# Replacements in a minibinder against a bean weevil glutathione transferase

The target was a glutathione transferase from Acanthoscelides obtectus.

Target sequence: MAPSYKVTYFDLNALGEPIRVLLSYGSLEFEDVRIKYKDWPDLKPKMPYGQLPILECDGKVAHQHIAICRYLAKKVKLTGKDDWEDLTIDATVETVNDLRIKVAQFYYEHDGTLRKKLQETLMNETIPYYIGKLEAQAKENGGYLALPKVNR

The site was mostly helical, with neighboring loops and a short stretch of strand, and mixed hydrophobic and polar side chains.

Starting binder, with three helices: MDFVEAILDAAIVGFLASKSKAKDVLKAYRKLLKIIVKHPDDDEETLKKYEEFMEEVKKAREQ

Computed backbone of the complex, before any changes:
């Protein structure tokens, strides 16, 4: 029997989630388990680290969204042509994750005064800076974030 | 509902978009982040912007 995957993640209103998109792109067989937020409290204790997503294959269970996507990208040949290109892709992903962390710091801040300061910094400085840098990176690479369009 | 997960999904786009044109994906990502920051209590608009972002990701990968 050919190996098949089972992905468990939240139901994001029928739009593709990155893991599901990668599995479909590579024509990999998978069972698509979608969790409603109302059902999550009962399911959370049953997860390896109380978090989603998880990916199951051949009795093995993986967690951590970015790690799963990295693994699948290798499976479907959406990685760089060599170690340096893979490093550049990974660095870009980590840069986007740094921006995510700063947004999360604002989102979960309890102190109203500090939260307002973080909001202003994000809107006026942080988001424009990171997006601007990523846009410049894409322009330097022919419209692509990590690899040029006419990559040799 | 925890919007960190929508943000986490968006962070993966940088990796996925590395093989595709990034312009429209980054434009949609900026809009998603701005909704989360300007209107953190507006779940419906956040989900709508996430859907628009993921649609741009799909279009960029179909090249």
């Amino acid at each position: 029997m050919a190996p098949s995957y089972k992905v468990t993640y939240f139901d994001l209103n029928a739009l593709g989630e990155p893991i599901r998109v990668l599995l479909s792109y590579g024509s990999l067989e998978f069972e698509d388990v979608r969790i409603k937020y109302k059902d999550w409290p009962d399911l959370k204790p049953k997860m390896p680290y109380g978090q989603l997503p998880i990916l199951e294959c051949d009795g093995k269970v993986a967690h951590q969204h970015i790690a799963i996507c990295r693994y699948l990208a290798k499976k479907v040949k959406l990685t760089g042509k060599d170690d340096w290109e893979d490093l550049t892709i990974d660095a870009t992903v980590e840069t986007v994750n740094d921006l995510r962390i700063k947004v999360a710091q604002f989102y979960y801040e309890h102190d109203g005064t500090l939260r307002k300061k973080l909001q202003e910094t994000l809107m006026n400085e942080t988001i424009p800076y990171y997006i601007g840098k990523l846009e410049a990176q894409a322009k330097e690479n022919g419209g692509y974030l990590a690899l040029p369009k006419v990559n040799r | 509902m925890d919007f960190v997960e929508a943000i986490l999904d968006a962070a993966i786009v940088g990796f996925l978009a590395s093989k595709s044109k990034a312009k429209d994906v980054l434009k949609a990502y900026r809009k998603l982040l701005k909704i989360i920051v300007k209107h953190p209590d507006d779940d419906e608009e956040t989900l709508k912007k996430y859907e628009e972002f993921m649609e741009e990701v799909k279009k960029a990968r179909e090249q």

All structures were computed, and each change in binding reflected a model's assessment of the interface rather than a measurement. Each variant was built on the parent, the best design up to that point.

## 1. A11->I and V37->L

Relative to the parent, these replacements weakened the predicted association. On binder helix 2, L37 kept target F106, L122 and M123 but traded packing on Q119 for I127, while binder K34 lost target M123. Binder position 11 made no steady contact either way. Leucine may have fitted this hydrophobic patch less well than the smaller valine.

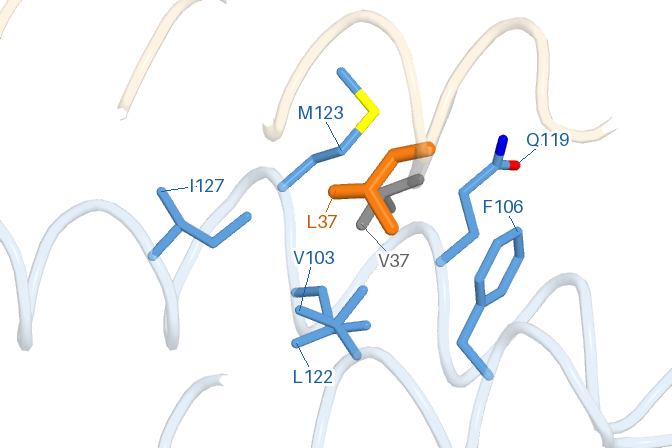
V37->L beside target F106, L122, M123 and I127, with the old side chain gray, the new one orange and target residues blue. Each close-up shows one of several predicted models, with close polar atoms joined by dashes; a bond that most other predictions lack is treated as absent in the text.

## 2. A11->F and R30->F

The binder was predicted to grip more loosely. Its F11 reached target V96, and its F30 added target I127 and Y130 to the existing I131 contact. However, binder Y29 and Y50 lost packing, and binder E51 lost its hydrogen bond to target N13, possibly outweighing the aromatic gains.

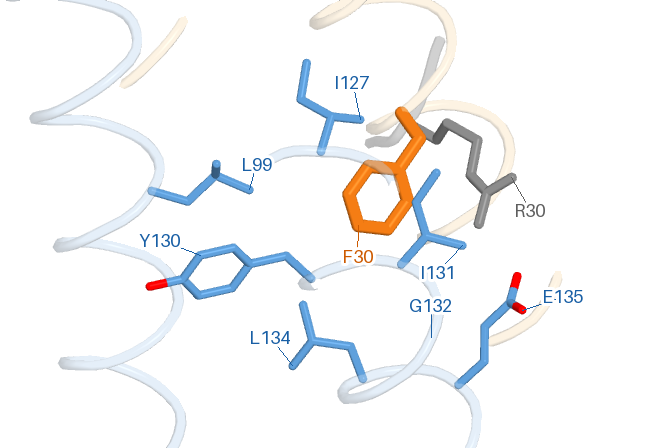
R30->F beside target I127, Y130 and I131.

## 3. S18->V and M54->V

This pair produced equivalent modelled binding, and the parent stayed. On binder helix 3, V54 packed on target L15 and G16 instead of P18, apparently an even exchange. Binder loop position 18 went from glancing contacts to no steady ones.

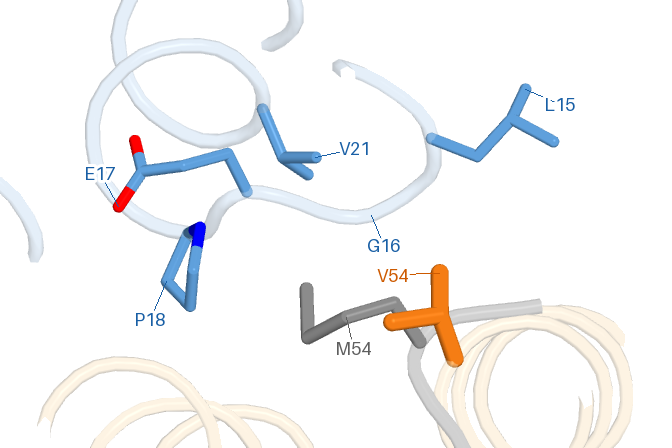
M54->V beside target L15, G16 and P18.

## 4. L8->F and K21->M

In silico, affinity declined. Binder L8 had packed on target R100, and binder K21 on target Y144; neither new side chain found a steady partner. The pose shifted, and binder D9 lost its hydrogen bond to target H65. Removing the like-charge pairing of binder K21 with target K149 brought no net benefit.

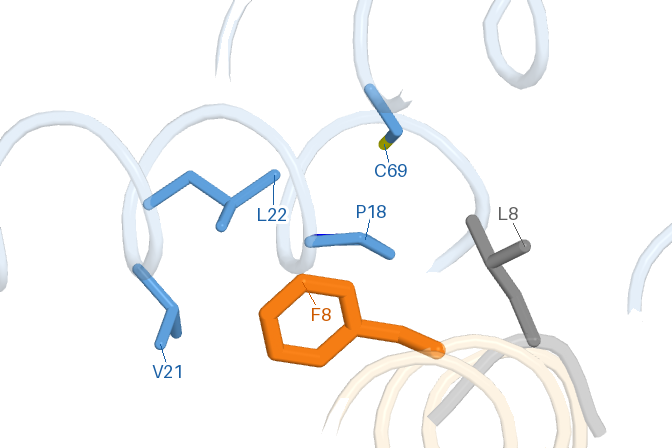
L8->F near target P18, V21 and L22, with the old binder laid onto the new pose.

## 5. A11->P and F15->V

The computed association weakened. Neither new residue in binder helix 1 made steady contact, whereas F15 had grazed target V93. The pose moved, and binder D9 swapped its hydrogen bond with target H65 for a salt bridge with R100. Proline lacks a backbone amide hydrogen and may have distorted the helix.

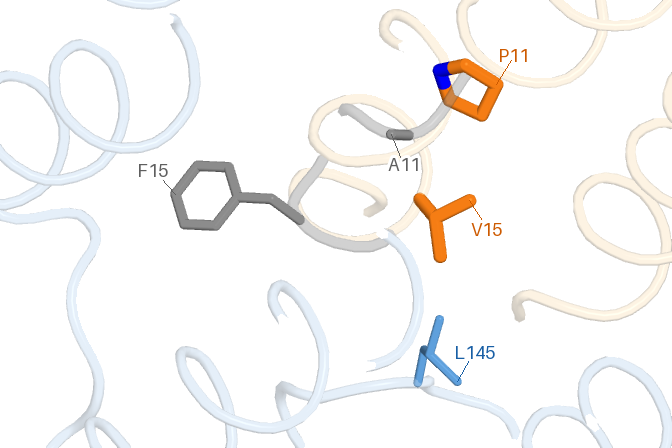
F15->V and A11->P near target L145, with the old binder laid onto the new pose.

## 6. S18->V and S20->G

The model predicted a tighter grip, and this variant became the parent. Both positions, in the loop after binder helix 1, only brushed the target before and after. The gains lay elsewhere: binder A10 packed on target P18, and binder E62 and Q63 reached target Y25 and Y144, respectively. Glycine's flexibility may have let the helices settle, although its effect was not isolated.

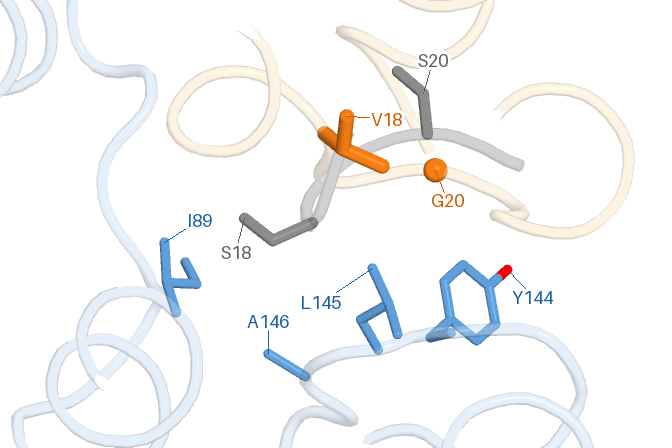
S18->V and S20->G beside target Y144 and L145.

## 7. G14->D and L47->P

These replacements produced far looser predicted binding. Binder G14 had grazed target P18, and binder L47 had packed on target N13. Both contacts vanished as the pose shifted, along with binder D9's hydrogen bonds to target Y9 and H65. A carboxylate near a nonpolar surface and a proline within helix 3 were both plausible causes.

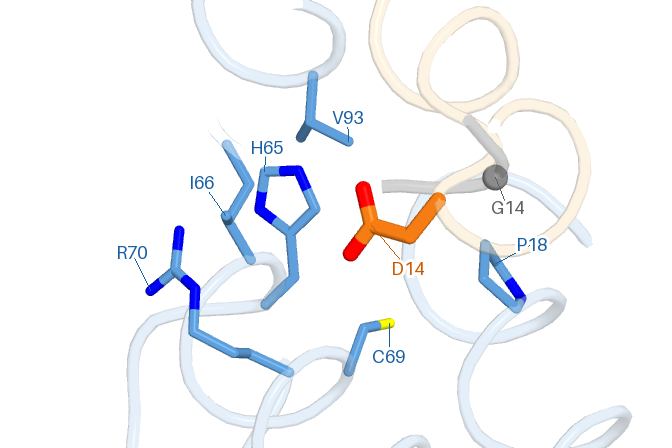
G14->D near target P18, H65 and I66.

## 8. I12->M and V13->S

Computed affinity improved, and both replacements were carried forward. On binder helix 1, M12 retained isoleucine's contacts with target I66, V96, N97 and R100. Binder S13 kept target P18 and H65 but released I66 and C69, while binder L16 gained target I66 and binder A17 gained target L22. Removing two beta-branched residues may have helped the helix form and seat closely.

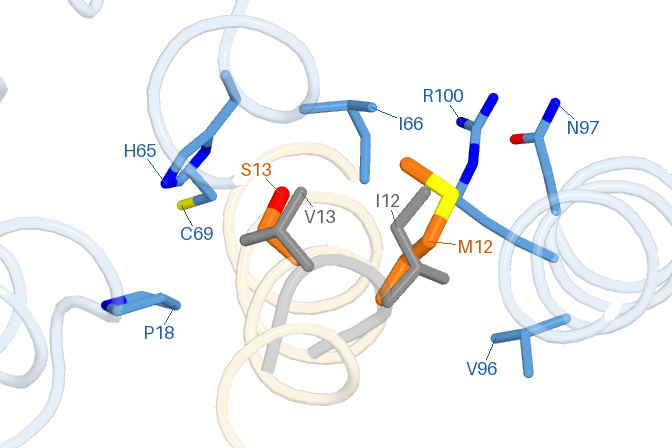
I12->M and V13->S beside target P18, H65, I66, V96 and R100.

## 9. F15->L and A22->N

The predicted association was weaker than the parent's. Binder L15 still packed on target V96 and L145. At the start of binder helix 2, N22 kept the backbone hydrogen bond to target G143 but lost alanine's packing on L145, perhaps being too polar for it. Binder L16 also slipped off target C69 and R70.

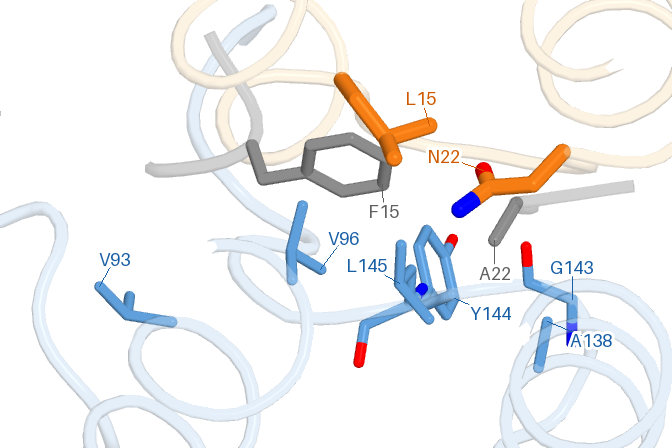
A22->N and F15->L beside target V96, G143 and L145.

## 10. E5->D and K34->E

The binder was expected to grip about as tightly as before, so neither replacement was kept. Binder D5 packed on and hydrogen-bonded to target Y108, which glutamate had only skimmed. Binder position 34 packed on target M123 with either charge, probably through its aliphatic stem.

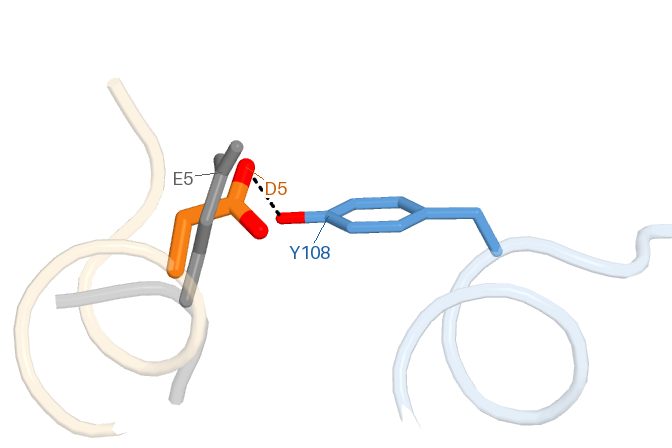
E5->D beside target Y108.

## 11. A17->M and K34->E

This pair produced tighter modelled binding and became the parent. At the end of binder helix 1, alanine had reached only target L22, whereas methionine also covered P18 and V21. Binder K19 gained a hydrogen bond to the backbone of target T79. Since binder E34 merely kept target M123, as in variant 10, the longer hydrophobic side chain at 17 was the likelier contributor.

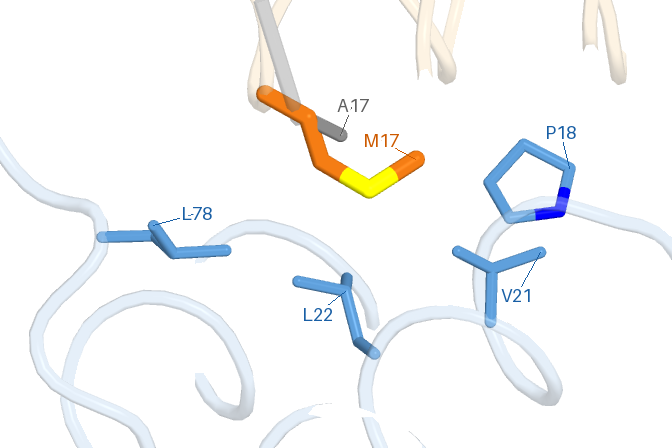
A17->M beside target P18, V21 and L22.

## 12. A22->Y and E55->Y

Predicted affinity fell. Binder Y22 added target Y144 to its existing contacts, but binder F15 lost target L145 and binder E62 lost target Y25. Binder Y55 gave up glutamate's faint contact with target L15. The ring at 22 may have displaced other parts of the binder.

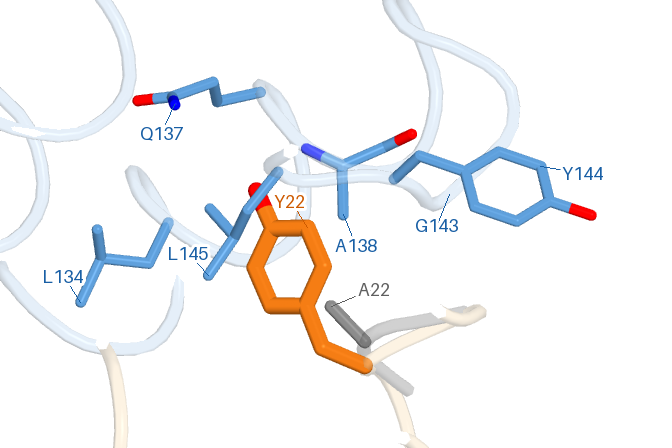
A22->Y beside target G143, Y144 and L145.

## 13. E5->A and L8->K

The computed association weakened greatly. Binder L8 had packed on target R100 and V103, and binder E5 had grazed target Y108; neither replacement made steady contact. The pose shifted, and binder M1, D2 and V4 lost contacts with target aromatics. Lysine plausibly disfavored both the nearby positive charge and the hydrophobic valine.

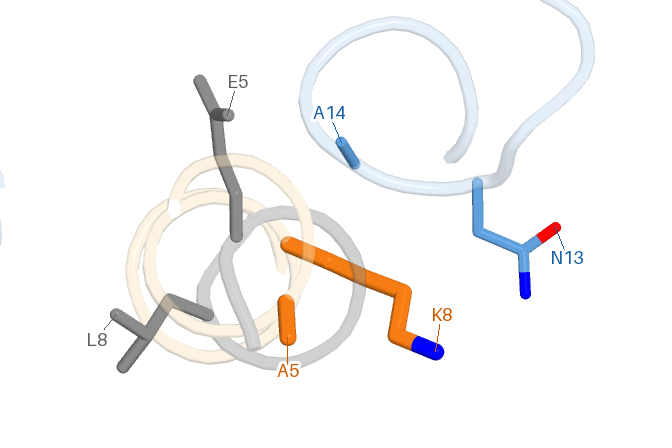
L8->K and E5->A near target N13 and A14, with the old binder laid onto the new pose.

## 14. D9->R and R61->K

The predicted grip was essentially unchanged, and the parent stayed. Binder R9 gave up aspartate's hydrogen bond to target H65 and packed on target R100 despite their like charges. Binder S13 formed its own hydrogen bond to target H65, perhaps compensating. Binder position 61 kept its packing on target Y25.

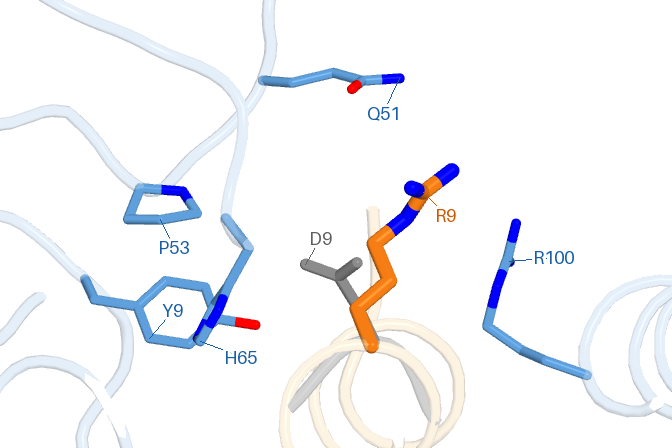
D9->R near target H65 and R100.

## 15. K19->M and I36->A

These replacements produced looser computed binding. Binder K19 had packed on target L78 and T79 and hydrogen-bonded to the T79 backbone. Methionine, lacking the amine, only brushed target L147. Binder A36 exchanged faint contacts for a backbone hydrogen bond to target Y107, while binder M1 and D2 lost their partners. Either replacement could have been responsible.

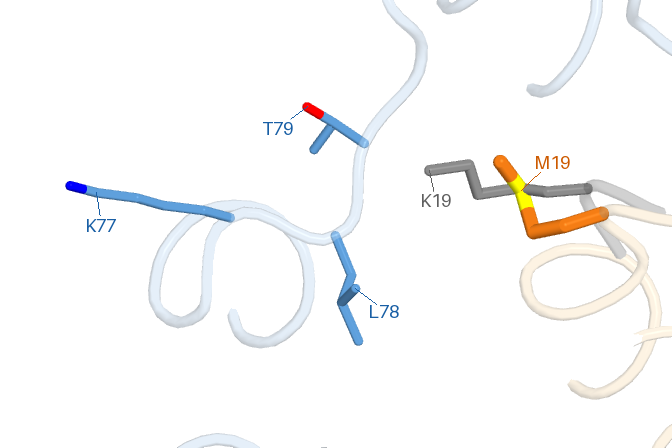
K19->M beside target L78 and T79.

## 16. D2->N and K21->E

In silico, affinity was on par with the parent, which was retained. Binder N2 preserved the hydrogen bond and packing with target Y108, suggesting that charge was unnecessary there. Binder E21 lost lysine's contacts with target G142 and G143 but still packed on Y144.

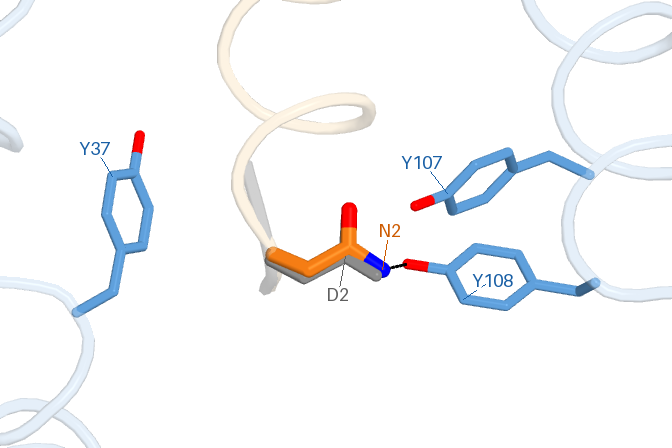
D2->N beside target Y108.

## The final design

Variant 11 was the best overall, carrying I12->M, V13->S, A17->M, S18->V, S20->G and K34->E. Its interface was confidently modelled, and its predicted binding far exceeded the starting design's.

Final sequence: MDFVEAILDAAMSGFLMVKGKAKDVLKAYRKLLEIIVKHPDDDEETLKKYEEFMEEVKKAREQ

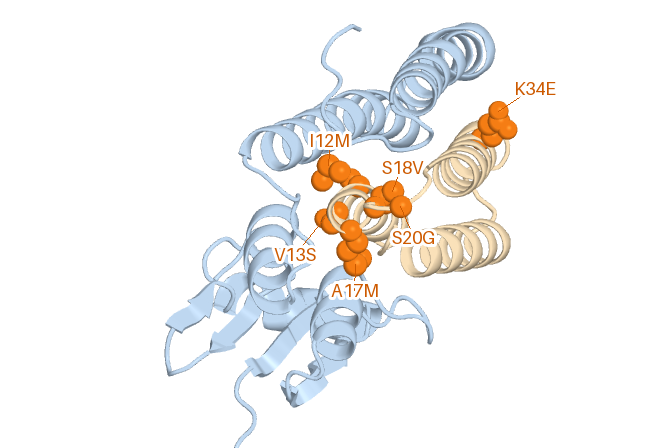
The final complex, with the target pale blue, the binder pale orange and side chains differing from the start as orange spheres.

## What the predictions favored

Binder helix 1 carried much of the interface. The predictions favored leucine at 8 against target R100 and V103, methionine at 12 beside target I66 and V96, and a small serine at 13 by target H65. Binder F15 and L16 supplied further packing, and a long hydrophobic residue at 17 suited target P18, V21 and L22.

The following binder loop did best with glycine at 20 and with lysine at 19 bonding to the target backbone. On helix 2, the favored residues were compact: alanine at 22 against target L145 and valine at 37 among target F106, L122 and M123. Binder positions 2, 9, 21 and 34 tolerated changes of charge.

Because replacements came in pairs, individual effects remained inferences. The predictions argued against prolines within helices, new charges at binder positions 8 and 14, and added bulk at 11, 22 or 30, where extra local contacts, if any, came with losses elsewhere.